Designing a minibinder for a DsrE family protein

The target is a DsrE family protein from the Terrabacteria group, possibly a single domain of it.

Target sequence: MKLLVHSATGPENPTRAALALLVARTAADEGHDVRVFFAGDAVHLVREATATAVNGLGTGNVAEHMAALRGAGVTLHLSGMSSKARGIEGGDGTELCPPAKLIELAAWADTTLTSERMRLSPPPQGLGQASLQPRRRLVSPDRCSLDPA

Starting binder: SAEAREARRIRGLMFDMLEKIAKLFVLAPGSPELRRAKRDFLALLDEQERNPRTAGFARVLRKIFDEKYASQ

In silico complex, binder last:
């Protein structure tokens, strides 16, 4: 599988930020061709001090996931626009990219995991069985969220 | 286009699987809620592994699940 992990979730949601990278590193360990693109608040994760401090509940430490991805030779792409807006210059093993790079990566991928700011509501009624129906319309799978907020 | 609609559908299935695995991680070890959520999640993975468009991703999530829970 050619997997693009497009993450816009940063330190504001440690569990989700780490989950995206846990998926990416696990896919790389299983022999998939994985590429990662950080946008929005996720660009903060390329700073080592920030990544070290981001621990997800059950999803692990971002710095450890980043190290595993770099060790597997996975290129970590950064939105140049998101990085400039946040004062992020990038670091070792990262590539500052124009918007056209994300379009190129999306065309390359067989499968794209896209993260964006989600508004999750509790299930309206019932148990876990009621949540078997996907709540997908709260998250747009066709668009990358470039909105910093 | 038909391809764009299919891509949206596949992303929705992937987000549903991600949301469900993340939910497991916040449930108390040994709780009835966690046991039910594990069963429901594994049934979803079995379904998605039969779909060629989601099978690769579902197997990645199964690997994550097994590493966290298989020795328990």

All structures here are models, so every effect on binding is a prediction rather than a measurement.

1. Q: The starting binder is the baseline until a mutant beats it. What does Ile64Tyr, in binder helix 3, do? A: Computed binding goes down sharply. Ile64 packs against Leu22, Val23 and Thr26 on a target helix, whereas the mutant cannot be placed with confidence. The tyrosine ring is probably too bulky for this spot.

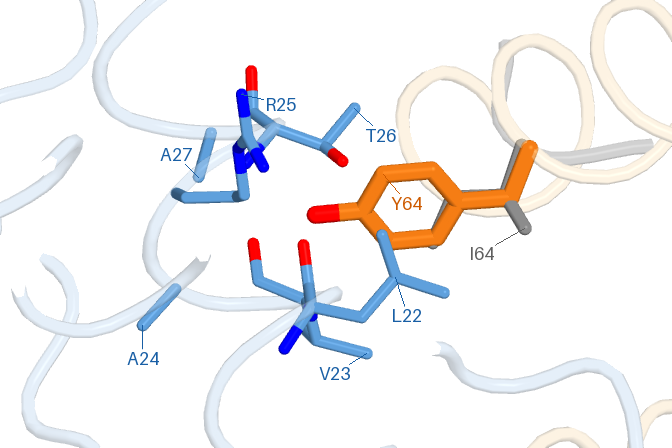
Ile64Tyr laid onto the earlier pose near target Leu22, Val23 and Thr26, with the old side chain gray, the new one orange and target residues blue. The close-ups each come from a single predicted structure, whose polar contacts are dashed; the text goes by what most predictions agree on, which may be fewer bonds.

2. Q: What follows from Lys63Arg, also in helix 3? A: Computed binding goes down. Lys63 lies against target Thr26 and Glu30 and forms a salt bridge with the latter. Arginine keeps these contacts and adds a bridge to target Asp29, but the binder shifts. The extra charge pair may not repay the altered fit.

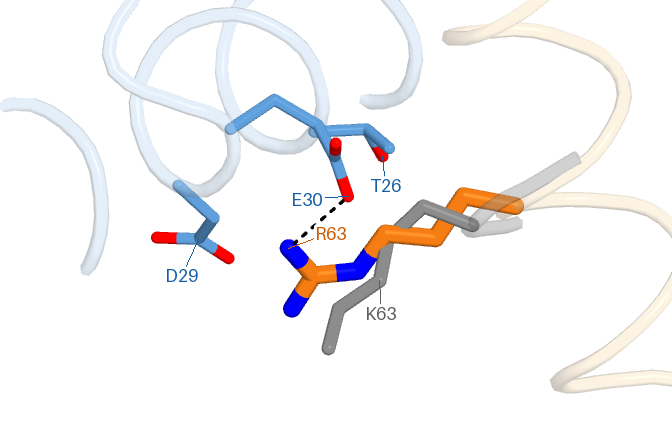
Lys63Arg with target Thr26, Asp29 and Glu30.

3. Q: How does Ile64Thr fare? A: It sends computed binding far down, and no reliable pose emerges. Threonine is branched like isoleucine, but shorter and polar, so it likely covers the nonpolar surface of target Leu22 and Val23 poorly.

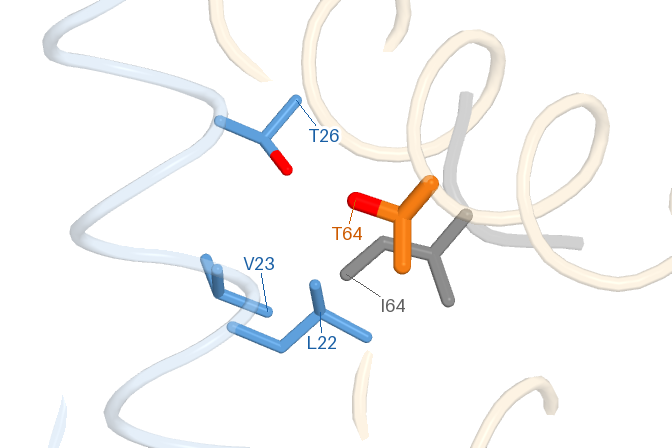
Ile64Thr with target Leu22, Val23 and Thr26.

4. Q: What happens with Arg11Asn and Ile21Leu together, both in binder helix 1? A: Computed binding goes up, and this mutant becomes the baseline. Arg11 only grazes target Thr112, while Asn11 hydrogen-bonds to the backbone of Thr114 in the same strand. Ile21 brushes target Leu19, and Leu21 has no lasting contact. The binder moves, bringing its Phe15 against target Leu113. The hydrogen bond is a plausible contributor, but the two changes cannot be credited separately.

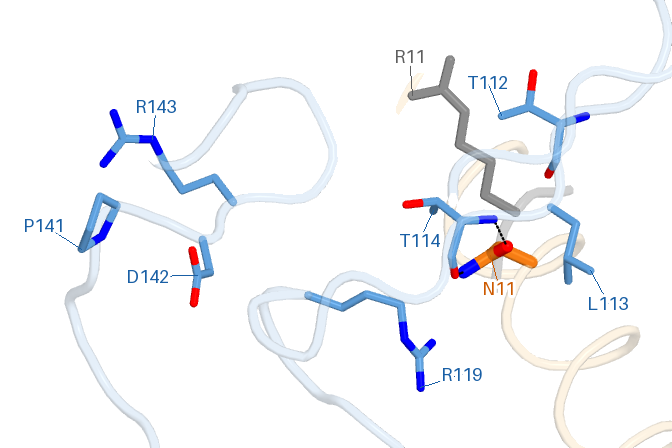
Arg11Asn with target Thr112, Leu113 and Thr114.

5. Q: What is the effect of Glu19Ser in helix 1? A: Computed binding goes down. Glu19 makes only glancing contact with target Arg16, and serine has no stable partner. In the shifted pose, binder Asn11 loses its hydrogen bond and binder Phe15 leaves target Ser115. The negative charge near Arg16 may help position the helix.

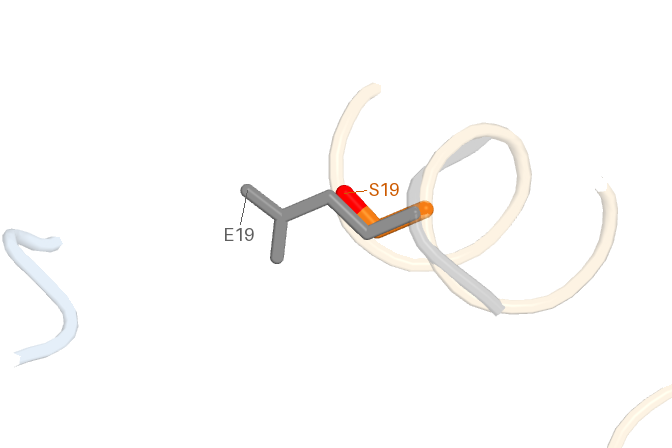
Glu19Ser, with the old binder laid onto the new pose and no target residue near enough to draw.

6. Q: And Ile64Ser, in helix 3? A: Down goes computed binding, by a wide margin, with no dependable pose. Serine has little with which to replace isoleucine's packing on target Leu22, Val23 and Thr26. Taken with tyrosine and threonine, this suggests a need for a medium-sized, nonpolar side chain.

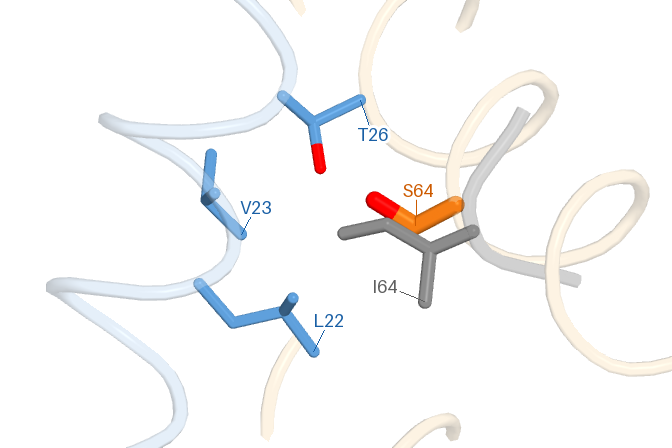
Ile64Ser with target Leu22, Val23 and Thr26.

7. Q: What does Phe25Tyr do in helix 1? A: Computed binding goes down steeply. Both rings rest on the target loop at Gly58 and Thr59, but the pose moves. Binder Asn11 loses its hydrogen bond, and binder Phe15 trades target Thr114 and Ser115 for Arg117. The added hydroxyl may be hard to accommodate against the loop.

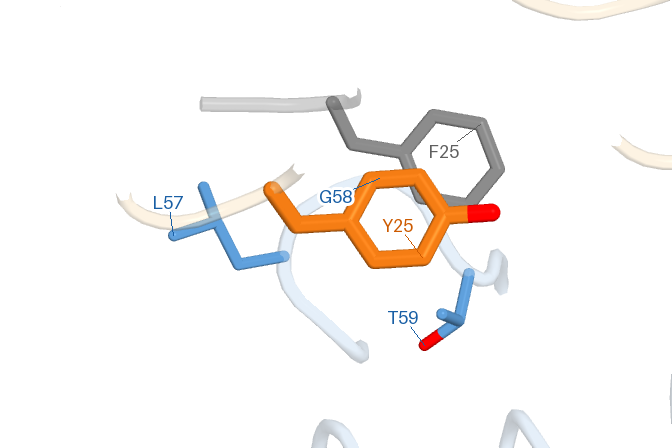
Phe25Tyr with target Leu57, Gly58 and Thr59.

8. Q: How does Lys20Tyr, in helix 1, compare with the baseline? A: Computed binding goes down. Neither side chain touches the target consistently, yet the binder shifts and its Phe15 comes away from target Leu113, Thr114 and Ser115. Contacts at position 20 do not explain why.

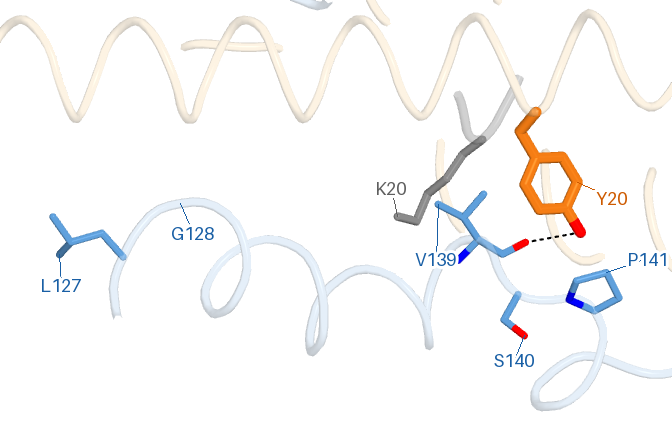
Lys20Tyr with target Leu127, Gly128, Val139, Ser140 and Pro141.

9. Q: What comes of Phe57Met in helix 3? A: The change brings computed binding down. Phe57 packs against target Leu113, and methionine reaches Leu3 and Val23 as well. However, the pose shifts, binder Met14 and Phe15 both leave Leu113, and binder Asn11 loses its hydrogen bond. A rigid ring may hold the arrangement better than a flexible chain.

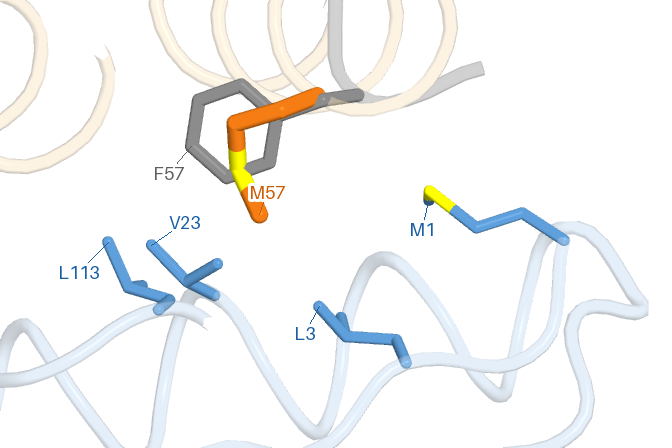
Phe57Met with target Met1, Leu3, Val23 and Leu113.

10. Q: What about Asn11Ser in helix 1? A: Computed binding stays about level, so Asn11 remains. The backbone hydrogen bond moves from target Thr114 to Thr112, and as the binder shifts, its Phe15 exchanges target Leu113 and Thr114 for Glu116. Either small polar residue seems able to engage this strand.

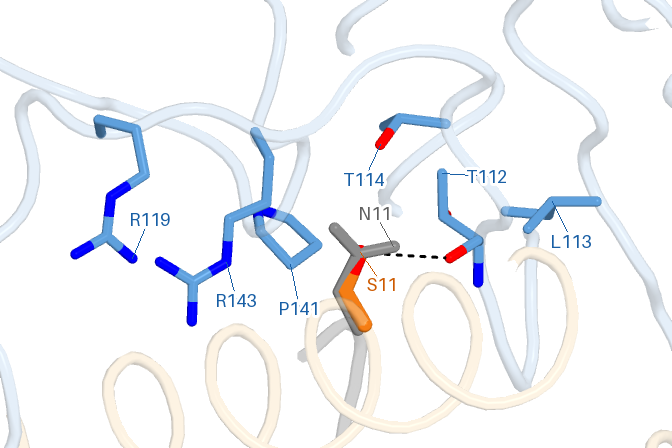
Asn11Ser with target Thr112, Leu113 and Thr114.

11. Q: What is the result of Phe25Gly? A: Computed binding goes a long way down. Glycine cannot replace the ring's packing on target Gly58 and Thr59, and it tends to destabilize helices. In the new pose, binder Lys68 meets target Leu22 and binder Tyr69 hydrogen-bonds to the Gly58 backbone, but binder Phe57 leaves target Leu113. The new contacts apparently do not compensate.

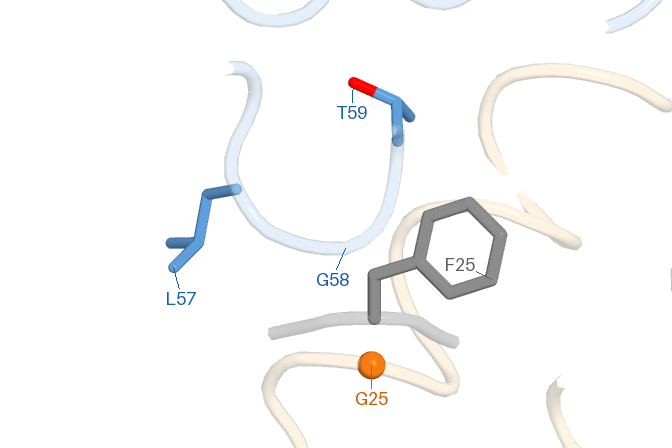
Phe25Gly with target Leu57, Gly58 and Thr59.

12. Q: How do Asp16Asn in helix 1 and Phe57His in helix 3 fare together? A: Computed binding goes down heavily, and the binder's placement is uncertain. Asp16 has no regular target contact, while Phe57 sits on target Leu113. A polar histidine beside that leucine is the likelier cause, though neither change is tested alone.

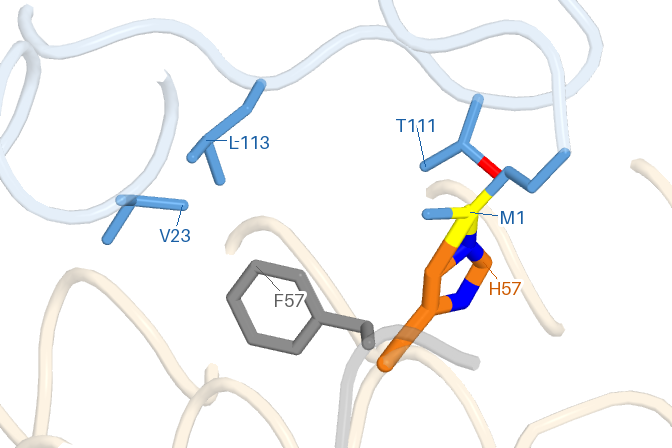
Phe57His with target Met1, Val23, Thr111 and Leu113.

13. Q: What happens when Phe25Ala is paired with Lys63Glu? A: There is a large step down in computed binding, with no trustworthy pose. Alanine removes the ring that covers target Gly58 and Thr59. Glutamate replaces the salt bridge partner of target Glu30 with a like charge. Either change, or both, could be responsible.

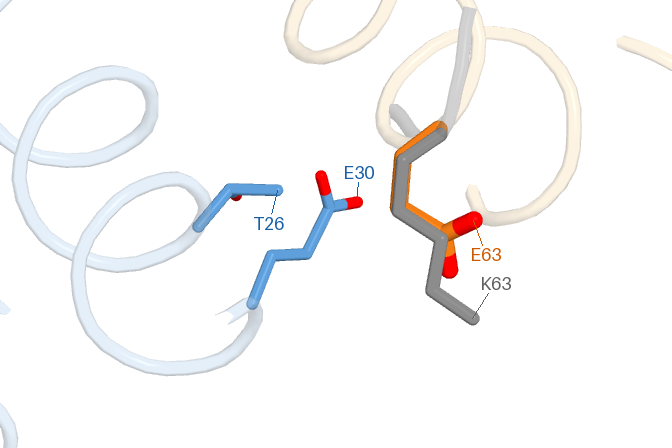
Lys63Glu with target Thr26 and Glu30.

14. Q: What does Leu18Phe do in helix 1? A: Computed binding goes up, making this the new baseline. Leu18 touches target Leu19 and Leu113. Phenylalanine keeps both and adds Arg16, Ala20, Val23 and Ser115, probably filling the space between the target's helix and strand more fully. The pose adjusts: binder Asn11 now bonds to the backbone of target Thr112 instead of Thr114, binder Phe15 gains target Glu116, and binder Met14 and Phe15 leave Leu113.

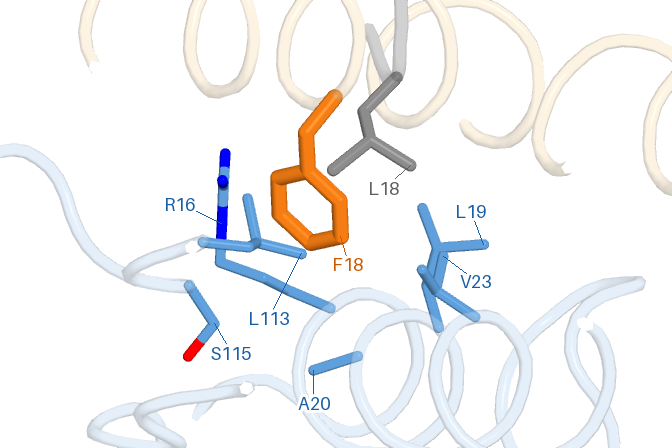
Leu18Phe with target Arg16, Leu19, Ala20, Val23, Leu113 and Ser115.

15. Q: What follows from Arg8Thr with Phe25Met, both in helix 1? A: Computed binding hardly moves, and neither change is kept. Position 8 makes no lasting contact either way. Met25 still covers target Gly58 and Thr59 but lacks the ring's contact with Leu19, while binder Val26 and Lys68 pick up target Leu57 and Gly58, respectively. In this setting, another large nonpolar residue appears able to stand in for Phe25.

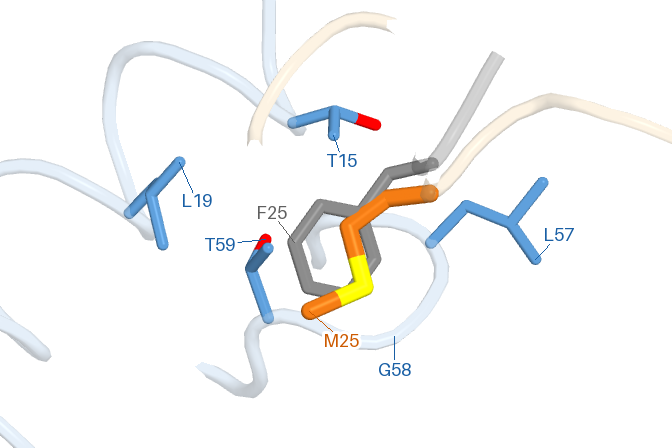
Phe25Met with target Thr15, Leu19, Leu57, Gly58 and Thr59.

16. Q: How does Met14Ala, in helix 1, turn out? A: It sends computed binding up and joins the baseline. Met14 packs against target Thr111, whereas alanine only skims Thr111, Thr112 and Leu113. Binder Phe57 now reaches Thr111. The smaller, helix-favoring residue may leave that ring room to settle on the strand.

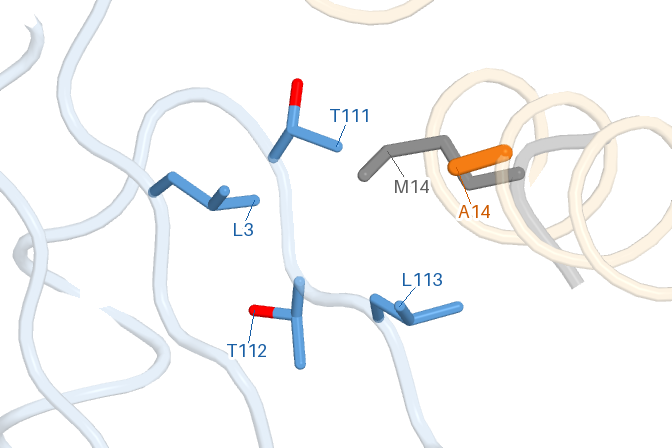
Met14Ala with target Leu3, Thr111, Thr112 and Leu113.

17. Q: What is the effect of Phe15Met in helix 1? A: Computed binding is essentially unchanged, and Phe15 stays. The ring lies against target Glu116 and Arg117, while methionine lies against Thr114 and Arg117. This polar stretch seems to accept either side chain.

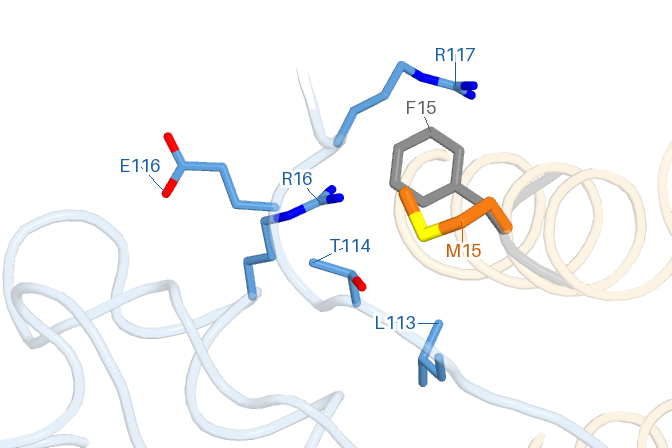
Phe15Met with target Thr114, Glu116 and Arg117.

18. Q: What does Ile10Tyr do in helix 1? A: Computed binding goes down. Ile10 lightly touches target Asp110 and Thr111, and tyrosine finds no consistent contact. So small a loss of contact does not readily explain the result.

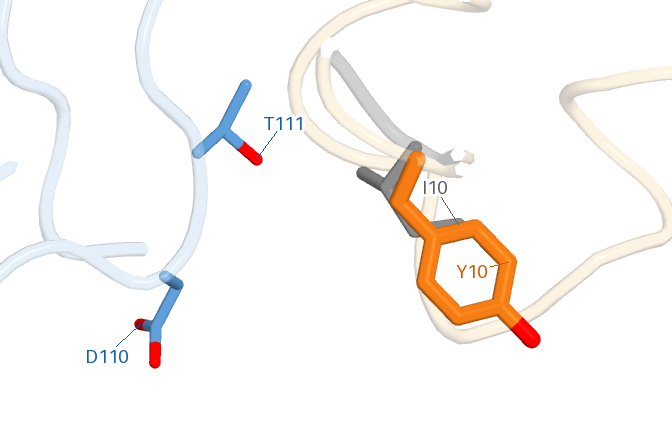
Ile10Tyr with target Asp110 and Thr111.

19. Q: How does Phe18Tyr fare in helix 1? A: Computed binding holds about steady, so Phe18 is retained. Tyrosine keeps the packing on target Leu19, Ala20, Val23, Leu113 and Ser115. It hydrogen-bonds to the backbone of target Arg16 in place of packing there, while binder Leu21 loses contact with Leu19. The ring common to both probably matters most.

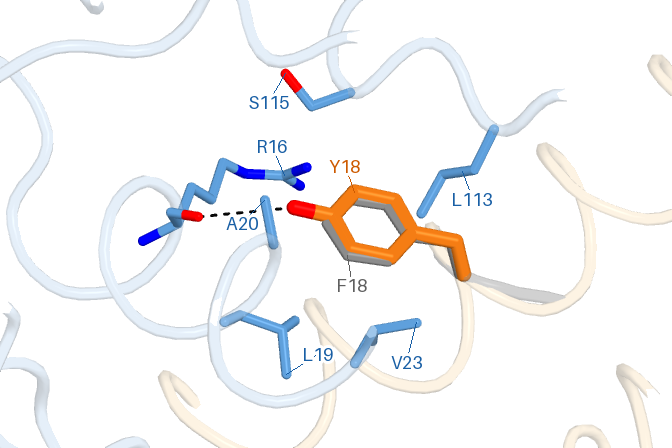
Phe18Tyr with target Arg16, Leu19, Ala20, Val23, Leu113 and Ser115.

The best design is mutant 16, which carries Arg11Asn, Met14Ala, Leu18Phe and Ile21Leu. Its computed binding is far above that of the starting binder, and its interface is modeled with confidence.

Final binder: SAEAREARRINGLAFDMFEKLAKLFVLAPGSPELRRAKRDFLALLDEQERNPRTAGFARVLRKIFDEKYASQ

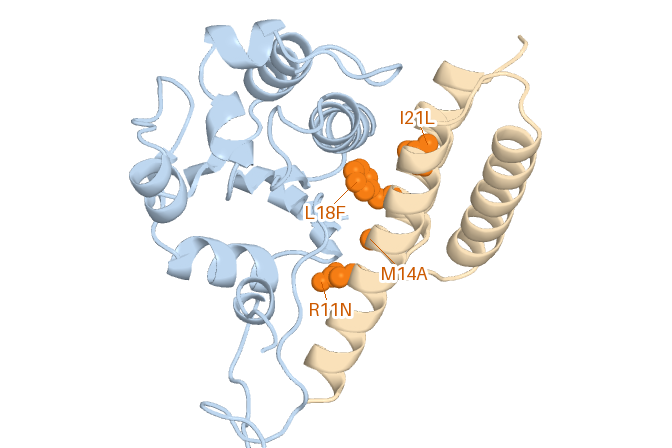
The final complex, with the target pale blue, the binder pale orange and the side chains that differ from the start as orange spheres.

For this target, the predictions favor a nonpolar core around its Leu19, Val23 and Leu113. On the binder, that means an aromatic ring at 18, phenylalanine at 57 and isoleucine at 64, with Leu21, Val60 and Leu61 adding packing. Position 25 suits a large nonpolar residue, phenylalanine or possibly methionine, over target Gly58 and Thr59. Along the target's strand, the models favor a small polar residue at binder position 11 for a backbone hydrogen bond, alanine at 14, and phenylalanine or methionine at 15. Binder Glu19 and Lys63 supply salt bridges to target Arg16 and Glu30.

The predictions argue against small polar residues or tyrosine at binder position 64, glycine or tyrosine at 25, and tyrosine at 10 or 20. They also disfavor serine at 19, methionine at 57 and arginine at 63, although the last two add contacts of their own. Histidine at 57, alanine at 25 and glutamate at 63 are suspect, but appear only alongside another change.